# Notebook: a nanobody against an antibiotic biosynthesis monooxygenase

Target, antibiotic biosynthesis monooxygenase from Bacteroidota: MITVKVTYTVQPAFAQQNLENIRRFMKDFREMEGFQYAVYTSADGNTFTHISHHNDAAVQQRVLAVPSFLAFQQQRDASGLTGEPQIEVLHLADAVRPII

Starting nanobody, numbered sequentially from its first residue: QVQLQESGGGLVQAGGSLRLSCAASGRTDSIYIMGWFRKAPGKEREFVAAIIGFVNRIYYADSVKGRFAFSRDNAKNTVYLQMNSLKPEDTAVYYCVAKENEDLTVDKPELYDYWGQGTQVTVSS

Modelled complex:
């Protein structure tokens, strides 16, 4: 299982658009299997944390190729970010229930 | 056990363009980062560009930003470097690199596990 945490902050003016773009790709992700994907926001709504779990590299590659997800990344990277995203590979230590 | 095969190097006039390709084969499912370094005579190996694949994030050296474009074809396990507006100082051997380790630092050559044989790029005045 491959687990990645990405945290980034967007300009306040972009925050609502970023959330709309997230909702669009999450709609497409719901039609897919073999992974878990959650998005969290900070209290001010400007910092986003994405946590993903993929069964294997093949599932991850399919998820990364989804057009709505690519569109979200392009828009965020071109006009929304206030700094570099923080990216971390995580290893599952324990969970109350299966993640996938 | 990853093999990297570069192609696309050559001689070009200043202001011209070249496109480098690097095909990866073997156990590529464990690769976190793919990228390019270059080595000019008398200089240290220099970071050019890289992608952190599982987040689709591309990084460039400042010296090539806006002139070079990195891309990836996941179906072919191939990365590309489109080099535009080439200058004589871009003359170097260009190496495709790949990294399995979880240290996501892109610009330190000692952290890369796999290196291609290199392809020569020569930019004449």
């Amino acid at each position: 299982m491959i687990t990645v945490k990405v945290t980034y902050t967007v300009q306040p003016a972009f925050a609502q658009q970023n959330l709309e773009n997230i909702r669009r790709f999450m709609k497409d992700f719901r039609e897919m299997e073999g992974f878990q994907y959650a998005v969290y926001t900070s209290a001010d709504g400007n910092t986003f944390t994405h946590i993903s779990h993929h069964n294997d590299a093949a599932v991850q590659q399919r998820v990364l190729a989804v057009p709505s997800f690519l569109a979200f990344q392009q828009q965020r990277d071109a006009s929304g970010l206030t700094g570099e995203p923080q990216i971390e590979v995580l290893h599952l230590a324990d969970a109350v229930r299966p993640i996938i | 056990q990853v093999q990297l095969q570069e192609s696309g190097g050559g001689l070009v006039q200043a202001g011209g363009s070249l496109r480098l390709s690097c095909a990866a084969s073997g156990r590529t499912d464990s690769i976190y980062i793919m990228g390019w370094f270059r080595k000019a005579p008398g200089k240290e190996r220099e970071f050019v560009a890289a992608i952190i694949g599982f987040v689709n994030r591309i990084y460039y050296a400042d010296s090539v930003k806006g002139r070079f474009a990195f891309s990836r074809d996941n179906a072919k396990n191939t990365v590309y470097l489109q080099m535009n507006s080439l200058k004589p100082e871009d003359t170097a051997v260009y190496y495709c690199v790949a990294k399995e380790n979880e240290d996501l630092t892109v610009d330190k050559p000692e952290l890369y596990d796999y290196w291609g044989q290199g392809t020569q790029v020569t930019v004449s005045s």

Every structure and every outcome below is computed: the effects are what a structure prediction model expects, and real binding may differ.

## 1. p.Tyr32Phe with p.Tyr59Ile

The starting nanobody serves as the first working design. This mutant carries two replacements, p.Tyr32Phe in CDR1 and p.Tyr59Ile in CDR2. Tyr32 packs against the target's Val89, on a strand, while Tyr59 makes only marginal contact with the target's Glu84 and Ile87.

The double mutant is disfavored by the calculation, and the working design stays unchanged. The model does not place the mutant reliably enough for its contacts to be read. Both replacements remove a tyrosine hydroxyl, and the second also removes an aromatic ring, which may matter; the pair cannot show which change does the harm.

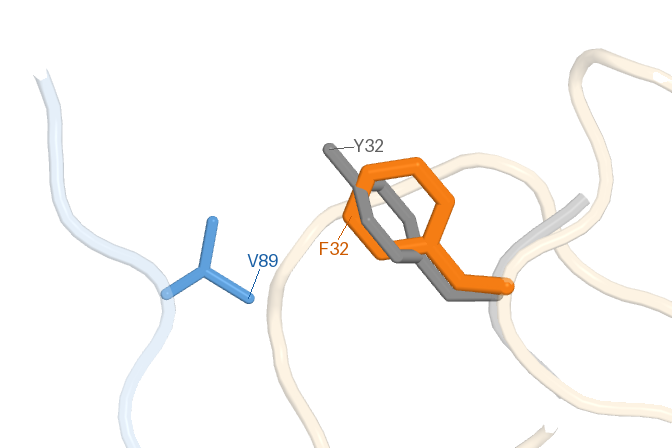
Close-up of p.Tyr32Phe near the target's Val89, with the old side chain gray, the new one orange and the target's residues blue. Dashes in these pictures mark polar contacts in a single prediction; the description keeps to bonds found in a majority of the models.

## 2. p.Phe54Tyr with p.Tyr59Phe

Two CDR2 replacements are made together, p.Phe54Tyr and p.Tyr59Phe. In the working design, Phe54 packs on the target's Val4, Gln60, Ile87 and Val89, a mostly greasy patch. Tyr59 again contributes only slight contact with Glu84 and Ile87.

By the score, this mutant is inferior to the working design, which is kept. Its placement is too uncertain to compare contacts. One plausible reason is that p.Phe54Tyr brings a polar hydroxyl to a largely hydrophobic patch, but p.Tyr59Phe could equally contribute.

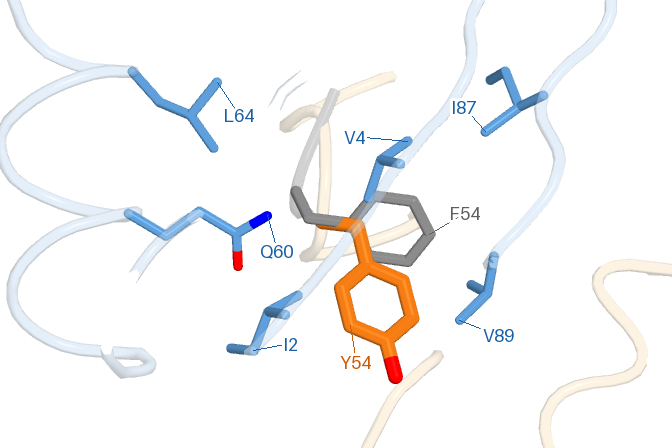
Close-up of p.Phe54Tyr with the target's Ile2, Val4, Gln60, Leu64, Ile87 and Val89.

## 3. p.Phe54Ile

A single replacement, p.Phe54Ile, exchanges the same CDR2 phenylalanine for a smaller, branched aliphatic residue. Phe54 packs on the target's Val4, Gln60, Ile87 and Val89.

The mutant scores above the working design and replaces it, so Ile54 is carried forward. Ile54 still packs on Val4 and Gln60 but no longer on Ile87 or Val89. The binder's Asn56 also loses its side-chain hydrogen bonds to the backbone of Leu64 and to Gln73. The contacts therefore do not explain the gain; they show only that a hydrophobic side chain remains against Val4.

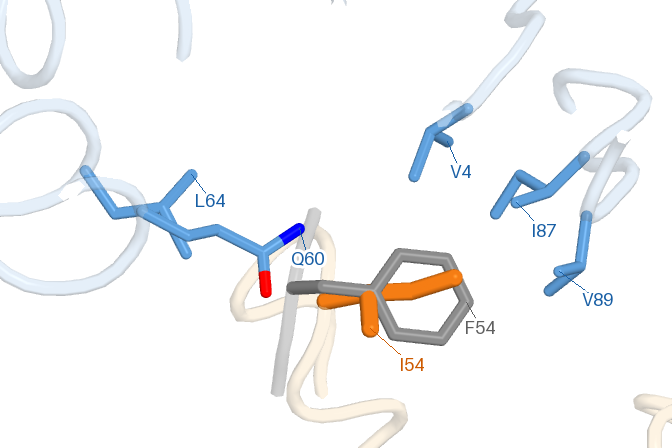
Close-up of p.Phe54Ile with the target's Val4, Gln60, Leu64, Ile87 and Val89.

## 4. p.Val55Ile

The next mutant makes p.Val55Ile, next door in CDR2. Val55 packs on the target's Ile87, and its backbone hydrogen-bonds to Gln73 on a target helix. The replacement is slightly larger and equally hydrophobic.

It is predicted to weaken binding, so Val55 stays. Ile55 keeps both the packing on Ile87 and the backbone bond to Gln73, while the binder's Asn56 no longer packs on the target's Leu64. The added bulk apparently finds no new partner here, though the contacts account for the result only in part.

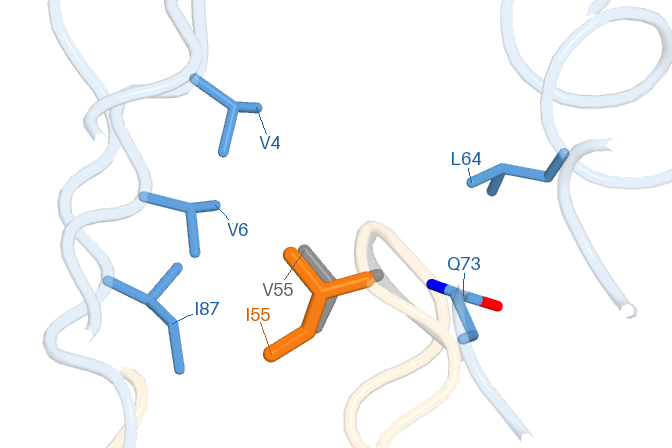
Close-up of p.Val55Ile with the target's Val4, Val6, Leu64, Gln73 and Ile87.

## 5. p.Ile54Thr with p.Tyr59Lys

Here p.Ile54Thr and p.Tyr59Lys are combined, both in CDR2. Ile54 packs on the target's Val4 and Gln60; Tyr59 lies at the edge of Glu84 and Ile87.

The calculation places this mutant below the working design, which carries on as before. Thr54 keeps its packing on Val4 and gains a backbone hydrogen bond to Gln60. Lys59 stays at the margin of Glu84, so its positive charge wins no firm contact with that acid. Threonine is more polar than isoleucine, which may suit Val4 less well, but the two effects cannot be separated.

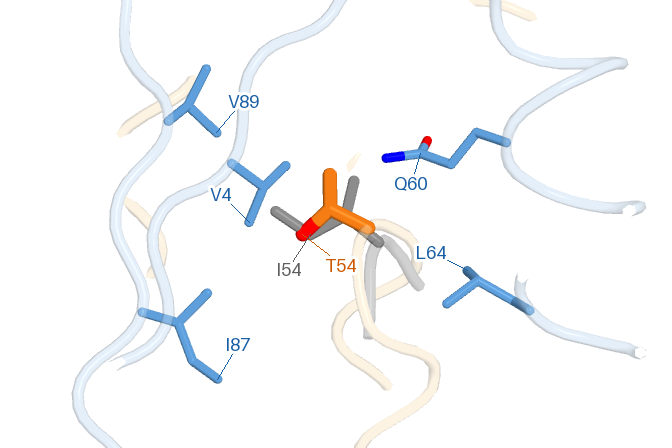
Close-up of p.Ile54Thr with the target's Val4, Gln60, Leu64, Ile87 and Val89.

## 6. p.Leu104Gly

The single replacement p.Leu104Gly falls in CDR3, where Leu104 packs on the target's Ile87. Glycine takes away the whole side chain.

Affinity is expected to be reduced, and Leu104 is retained. Gly104 holds no lasting contact with the target. Elsewhere the binder's Ile54 begins to pack on the target's Ile2, while Glu102 stops packing on His91. The likeliest reason is the lost hydrophobic contact with Ile87, which the new one at Ile2 does not seem to repay.

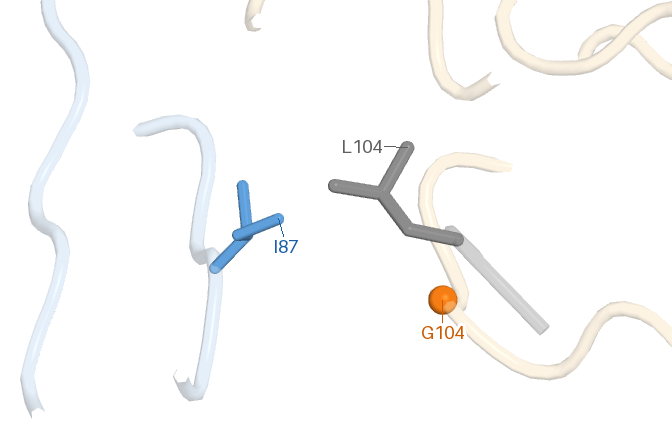
Close-up of p.Leu104Gly with the target's Ile87.

## 7. p.Glu102Ser

In CDR3, p.Glu102Ser swaps a charged side chain for a small neutral one. Glu102 packs on the target's Val89 and His91 and hydrogen-bonds to His91.

This mutant is inferior by the score, and the working design keeps its glutamate. Ser102 still reaches Val89 and still hydrogen-bonds to His91, but the packing on His91 is gone. The binder's Leu104 gains contact with Val89, and Asn56 loses its contact with Leu64. Serine's smaller size probably leaves His91 less well covered.

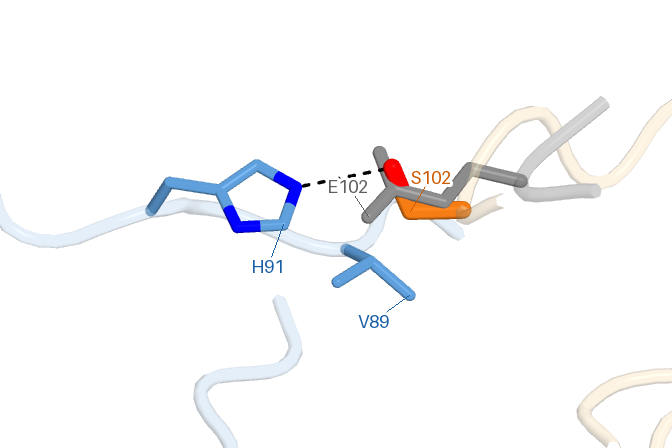
Close-up of p.Glu102Ser with the target's Val89 and His91.

## 8. p.Val55Ile with p.Leu104Phe

The p.Val55Ile replacement returns, now paired with p.Leu104Phe in CDR3. Val55 packs on the target's Ile87 and makes a backbone hydrogen bond to Gln73; Leu104 packs on Ile87 as well.

The pair is predicted to strengthen binding, and both Ile55 and Phe104 enter the working design. The binder shifts on the target. Ile55 now packs on Val6, Pro85 and Ile87, with its backbone bonded to Arg76, and Phe104 covers both Ile87 and Val89. The backbones of Asp29 and Ile54 gain hydrogen bonds to Gln61 and Gln73, and Asn56 moves from Leu64 to Gln73. Since p.Val55Ile alone scored below the same parent, the gain depends on p.Leu104Phe being present; its larger aromatic side chain offers more hydrophobic surface.

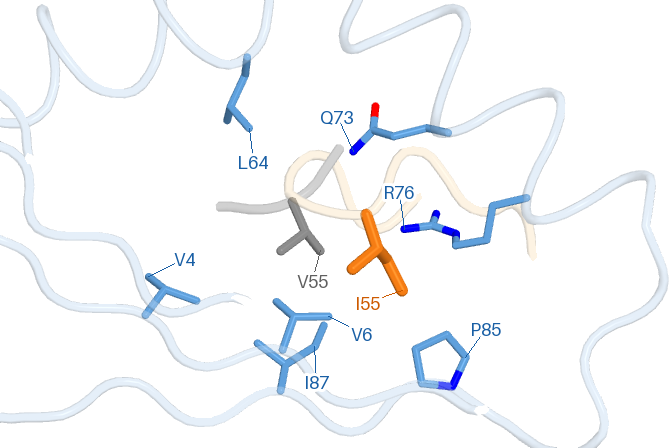
Close-up of p.Val55Ile with the target's Val4, Val6, Leu64, Gln73, Arg76, Pro85 and Ile87.

## 9. p.Arg57Tyr

This mutant carries p.Arg57Tyr in CDR2. Arg57 forms salt bridges with the target's Asp77 and Glu84 and packs on Pro85.

The replacement is disfavored by the calculation, so Arg57 remains. Tyr57 packs on Asp77, Leu81, Glu84 and Pro85 and hydrogen-bonds to Glu84, a broad set of contacts. Even so, the backbone hydrogen bonds of Asp29 and Ile54 disappear, and Tyr59 trades its bond to Glu84 for one to the backbone of Pro85. Losing a positive charge between two acids is the probable cost.

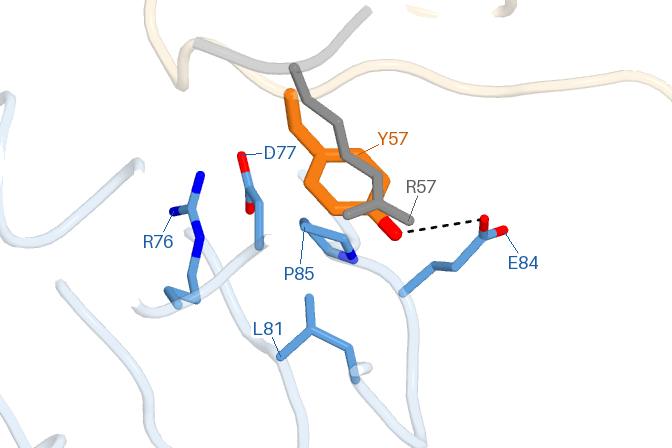
Close-up of p.Arg57Tyr with the target's Arg76, Asp77, Leu81, Glu84 and Pro85.

## 10. p.Glu102Asp

Position 102 is tested again with p.Glu102Asp, which keeps the negative charge on a shorter side chain. Glu102 packs on the target's Val89 and His91 and hydrogen-bonds to His91.

The mutant scores far below the working design, and Glu102 is kept. No dependable placement emerges, so there are no new contacts to interpret. Charge is unchanged, which points to side-chain length as the likely difference.

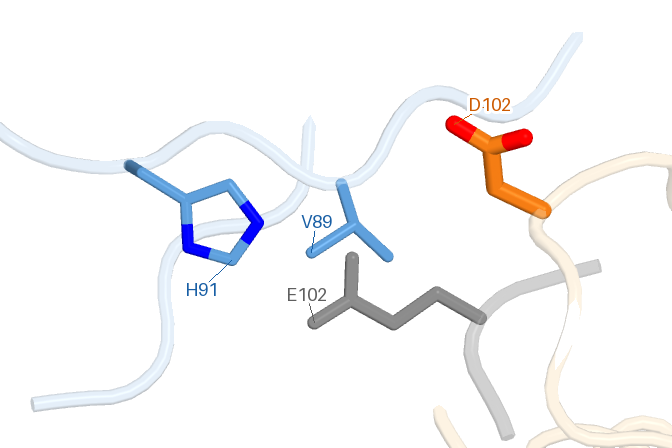
Close-up of p.Glu102Asp with the target's Val89 and His91.

## 11. p.Asn56Val

In p.Asn56Val, a polar CDR2 side chain becomes a hydrophobic one. Asn56 packs on the target's Gln73, on a helix.

A large loss of affinity is expected, and Asn56 stays in the working design. Val56 packs on Leu64 instead of Gln73. The backbone hydrogen bonds from Asp29 to Gln61 and from Ile54 to Gln73 vanish, as does Tyr59's packing on Glu84. Valine cannot offer the polar side chain that suits a glutamine neighbor, a likely part of the reason.

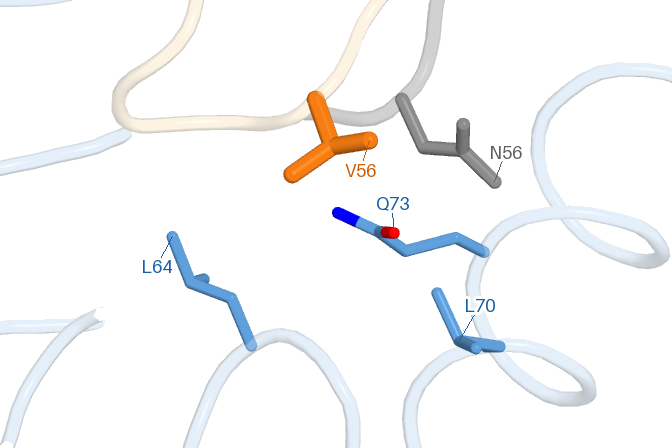
Close-up of p.Asn56Val with the target's Leu64, Leu70 and Gln73.

## 12. p.Tyr59Ser

This time p.Tyr59Ser stands alone. Since the binder shifted, Tyr59 has both packed on the target's Glu84 and hydrogen-bonded to it.

By the score the mutant is much inferior, leaving the working design in place. Ser59 hardly reaches Glu84. The backbone bonds of the loop rearrange: Ile54 now pairs with Gln60 and Ile55 with Gln73, Asp29 loses Gln61, and Arg57 comes near the like-charged Arg76. Ile55 also leaves Val6. Serine keeps a hydroxyl but is much smaller, so lost reach is the natural inference.

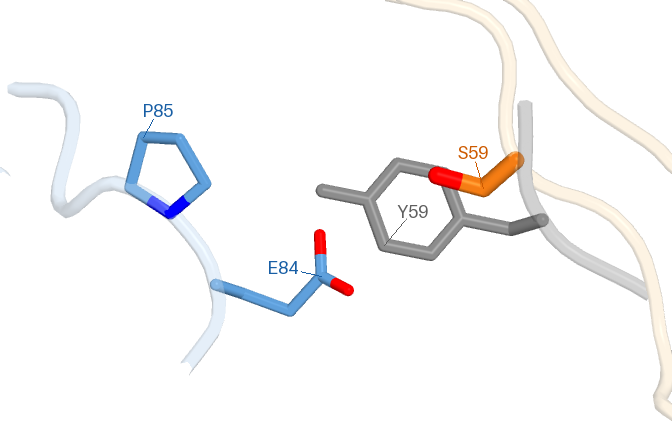
Close-up of p.Tyr59Ser with the target's Glu84 and Pro85.

## 13. p.Gly53Leu

The replacement p.Gly53Leu puts a sizeable hydrophobic side chain in CDR2 where there was none. Gly53 has no lasting contact with the target.

The mutant is favored by the calculation, and Leu53 joins the working design. Yet Leu53 has no settled contact with the target either, and no other contact stands out as changed. The interface offers no explanation for this gain.

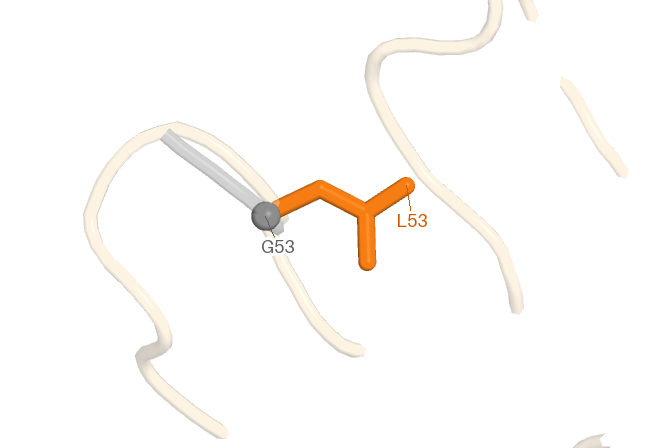
Close-up of p.Gly53Leu, with no target residue close enough to be drawn.

## 14. p.Ile54His with p.Arg57Lys

Two CDR2 replacements come together, p.Ile54His and p.Arg57Lys. Ile54 packs on the target's Val4, and its backbone hydrogen-bonds to Gln73. Arg57 packs on Asp77 and Pro85 and forms salt bridges with Asp77 and Glu84.

Binding is predicted to weaken greatly, and neither replacement is kept. The model settles on no trustworthy placement. Histidine is more polar than isoleucine and may sit poorly against Val4, whereas lysine preserves the positive charge; still, the share of each is unknown.

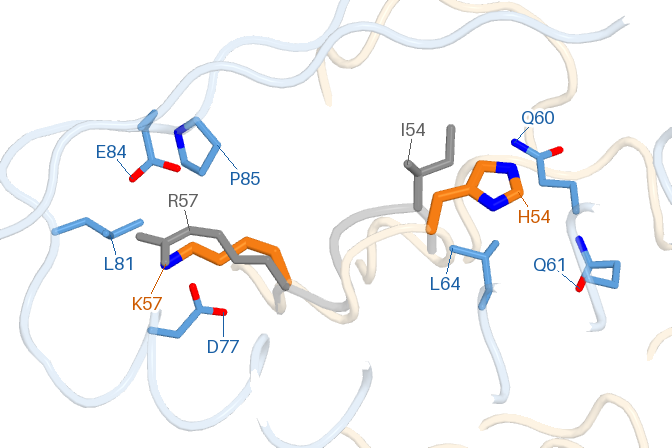
Close-up of p.Ile54His and p.Arg57Lys, laid onto the earlier design's pose, with the target's Gln60, Gln61, Leu64, Asp77, Leu81, Glu84 and Pro85.

## 15. p.Phe104Leu

The CDR3 replacement p.Phe104Leu restores the original leucine while Ile55 and Leu53 stay. Phe104 packs on the target's Ile87 and Val89.

The result falls far below the working design, so Phe104 is retained. Leu104 reaches Ile87 but not Val89, and Arg57 no longer packs on Asp77. The smaller, non-aromatic side chain probably covers too little of the hydrophobic strand surface.

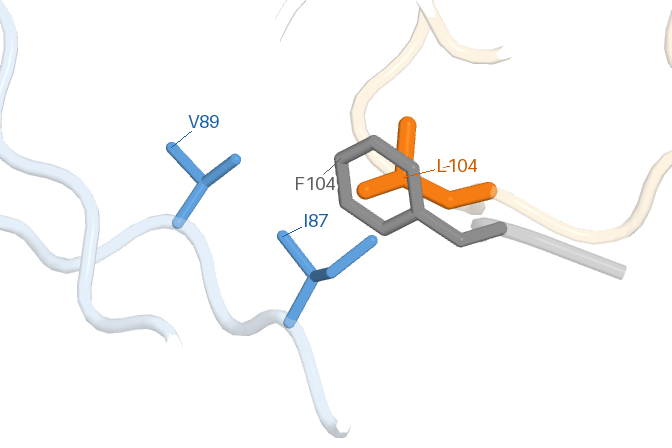
Close-up of p.Phe104Leu with the target's Ile87 and Val89.

## 16. p.Ile55Val with p.Glu102Thr

This mutant joins p.Ile55Val in CDR2 to p.Glu102Thr in CDR3. Ile55 packs on the target's Val6, Pro85 and Ile87, with a backbone hydrogen bond to Arg76. Glu102 packs on Val89 and hydrogen-bonds to His91.

It is strongly disfavored, and the working design stands. Val55 keeps only Ile87 and returns its backbone bond to Gln73; Thr102 keeps Val89 but loses the bond to His91. Asn56 trades its packing on Gln73 for a side-chain bond to the backbone of Leu64, and Arg57 again nears Arg76. Both sites lose contacts, so the pair alone cannot divide the blame.

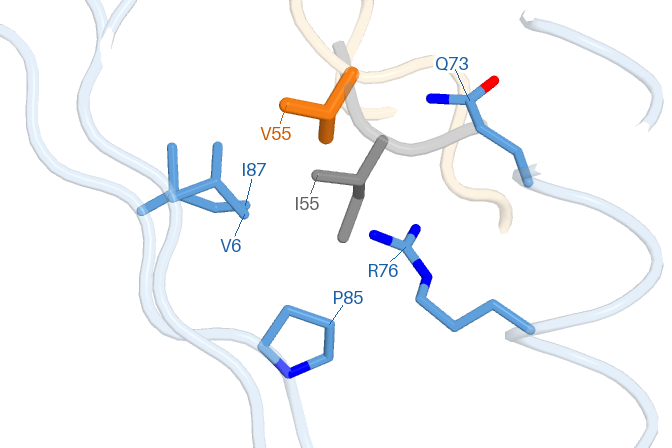
Close-up of p.Ile55Val with the target's Val6, Gln73, Arg76, Pro85 and Ile87.

## 17. p.Ile55Val

Now p.Ile55Val is made by itself, against the same working design. Ile55 has the same contacts as before: Val6, Pro85 and Ile87 by packing, Arg76 through its backbone.

Alone, the replacement is still expected to reduce affinity, though less drastically than the preceding pair, and Ile55 stays. The binder shifts, Val55 packs only on Ile87, and its backbone bonds to Gln73. Asp29 leaves Ala57, while the binder's Arg72 gains a hydrogen bond to Gln61. Valine's smaller side chain likely fills less of the space beside Val6 and Pro85. The comparison also suggests that p.Glu102Thr adds a cost of its own.

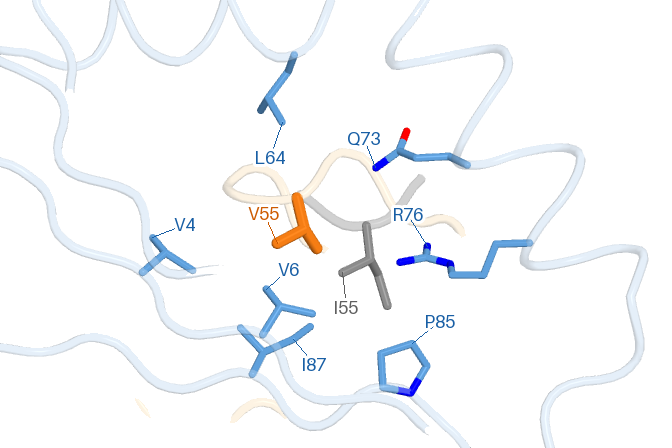
Close-up of p.Ile55Val with the target's Val4, Val6, Leu64, Gln73, Arg76, Pro85 and Ile87.

## 18. p.Asp29Glu with p.Asn56Asp

The replacements are p.Asp29Glu in CDR1 and p.Asn56Asp in CDR2. Asp29 packs on the target's Ala57 and hydrogen-bonds through its backbone to Gln61; Asn56 packs on Gln73.

The double mutant scores far below the working design, which is unchanged. Its placement is too unsure to yield contacts. One replacement lengthens an acidic side chain and the other adds a negative charge, and either might disturb the fit.

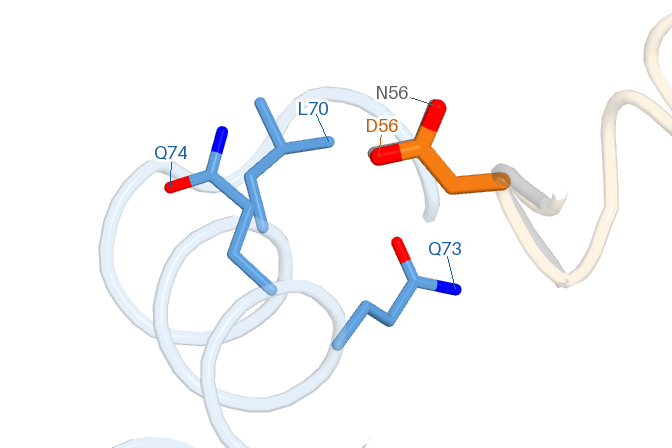
Close-up of p.Asn56Asp, laid onto the earlier design's pose, with the target's Leu70, Gln73 and Gln74.

## Overall best design

The best design is the one that entered with p.Gly53Leu. Relative to the start it carries p.Gly53Leu, p.Phe54Ile, p.Val55Ile and p.Leu104Phe, and it is predicted to bind far better than the starting nanobody.

Final nanobody: QVQLQESGGGLVQAGGSLRLSCAASGRTDSIYIMGWFRKAPGKEREFVAAIILIINRIYYADSVKGRFAFSRDNAKNTVYLQMNSLKPEDTAVYYCVAKENEDFTVDKPELYDYWGQGTQVTVSS

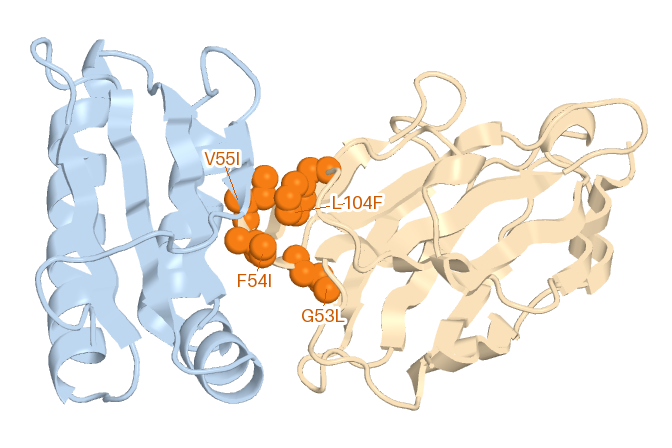
The whole final complex, with the target pale blue, the binder pale orange and the side chains that differ from the start as orange spheres.

## What this target wants from a binder

The predictions favor a hydrophobic center set against the target's strand residues Val4, Val6, Ile87 and Val89. At binder position 104, phenylalanine is preferred; leucine and glycine both fall short in the settings tried. Isoleucine at 55 pays off only alongside Phe104, so these two positions are best designed together. At 54, isoleucine surpasses phenylalanine, while the more polar tyrosine, threonine and histidine appear only in losing pairs, so avoiding them is a cautious lesson.

Around that center, polar and charged side chains are favored. Arg57 suits the acids Asp77 and Glu84, and tyrosine does not make up for it; lysine remains unresolved because it was tested only with another change. Tyr59 needs its reach to Glu84, as serine shows most clearly. Asn56 fits beside Gln73 better than valine does, and aspartate there is doubtful. Glu102 is best left alone near Val89 and His91: serine and aspartate each score lower, and threonine seems to as well.

Tyr32 and Asp29 were altered only within losing pairs, so keeping them is prudent rather than proven. Leu53 is favored without touching the target, a reminder that contacts alone do not account for every predicted gain.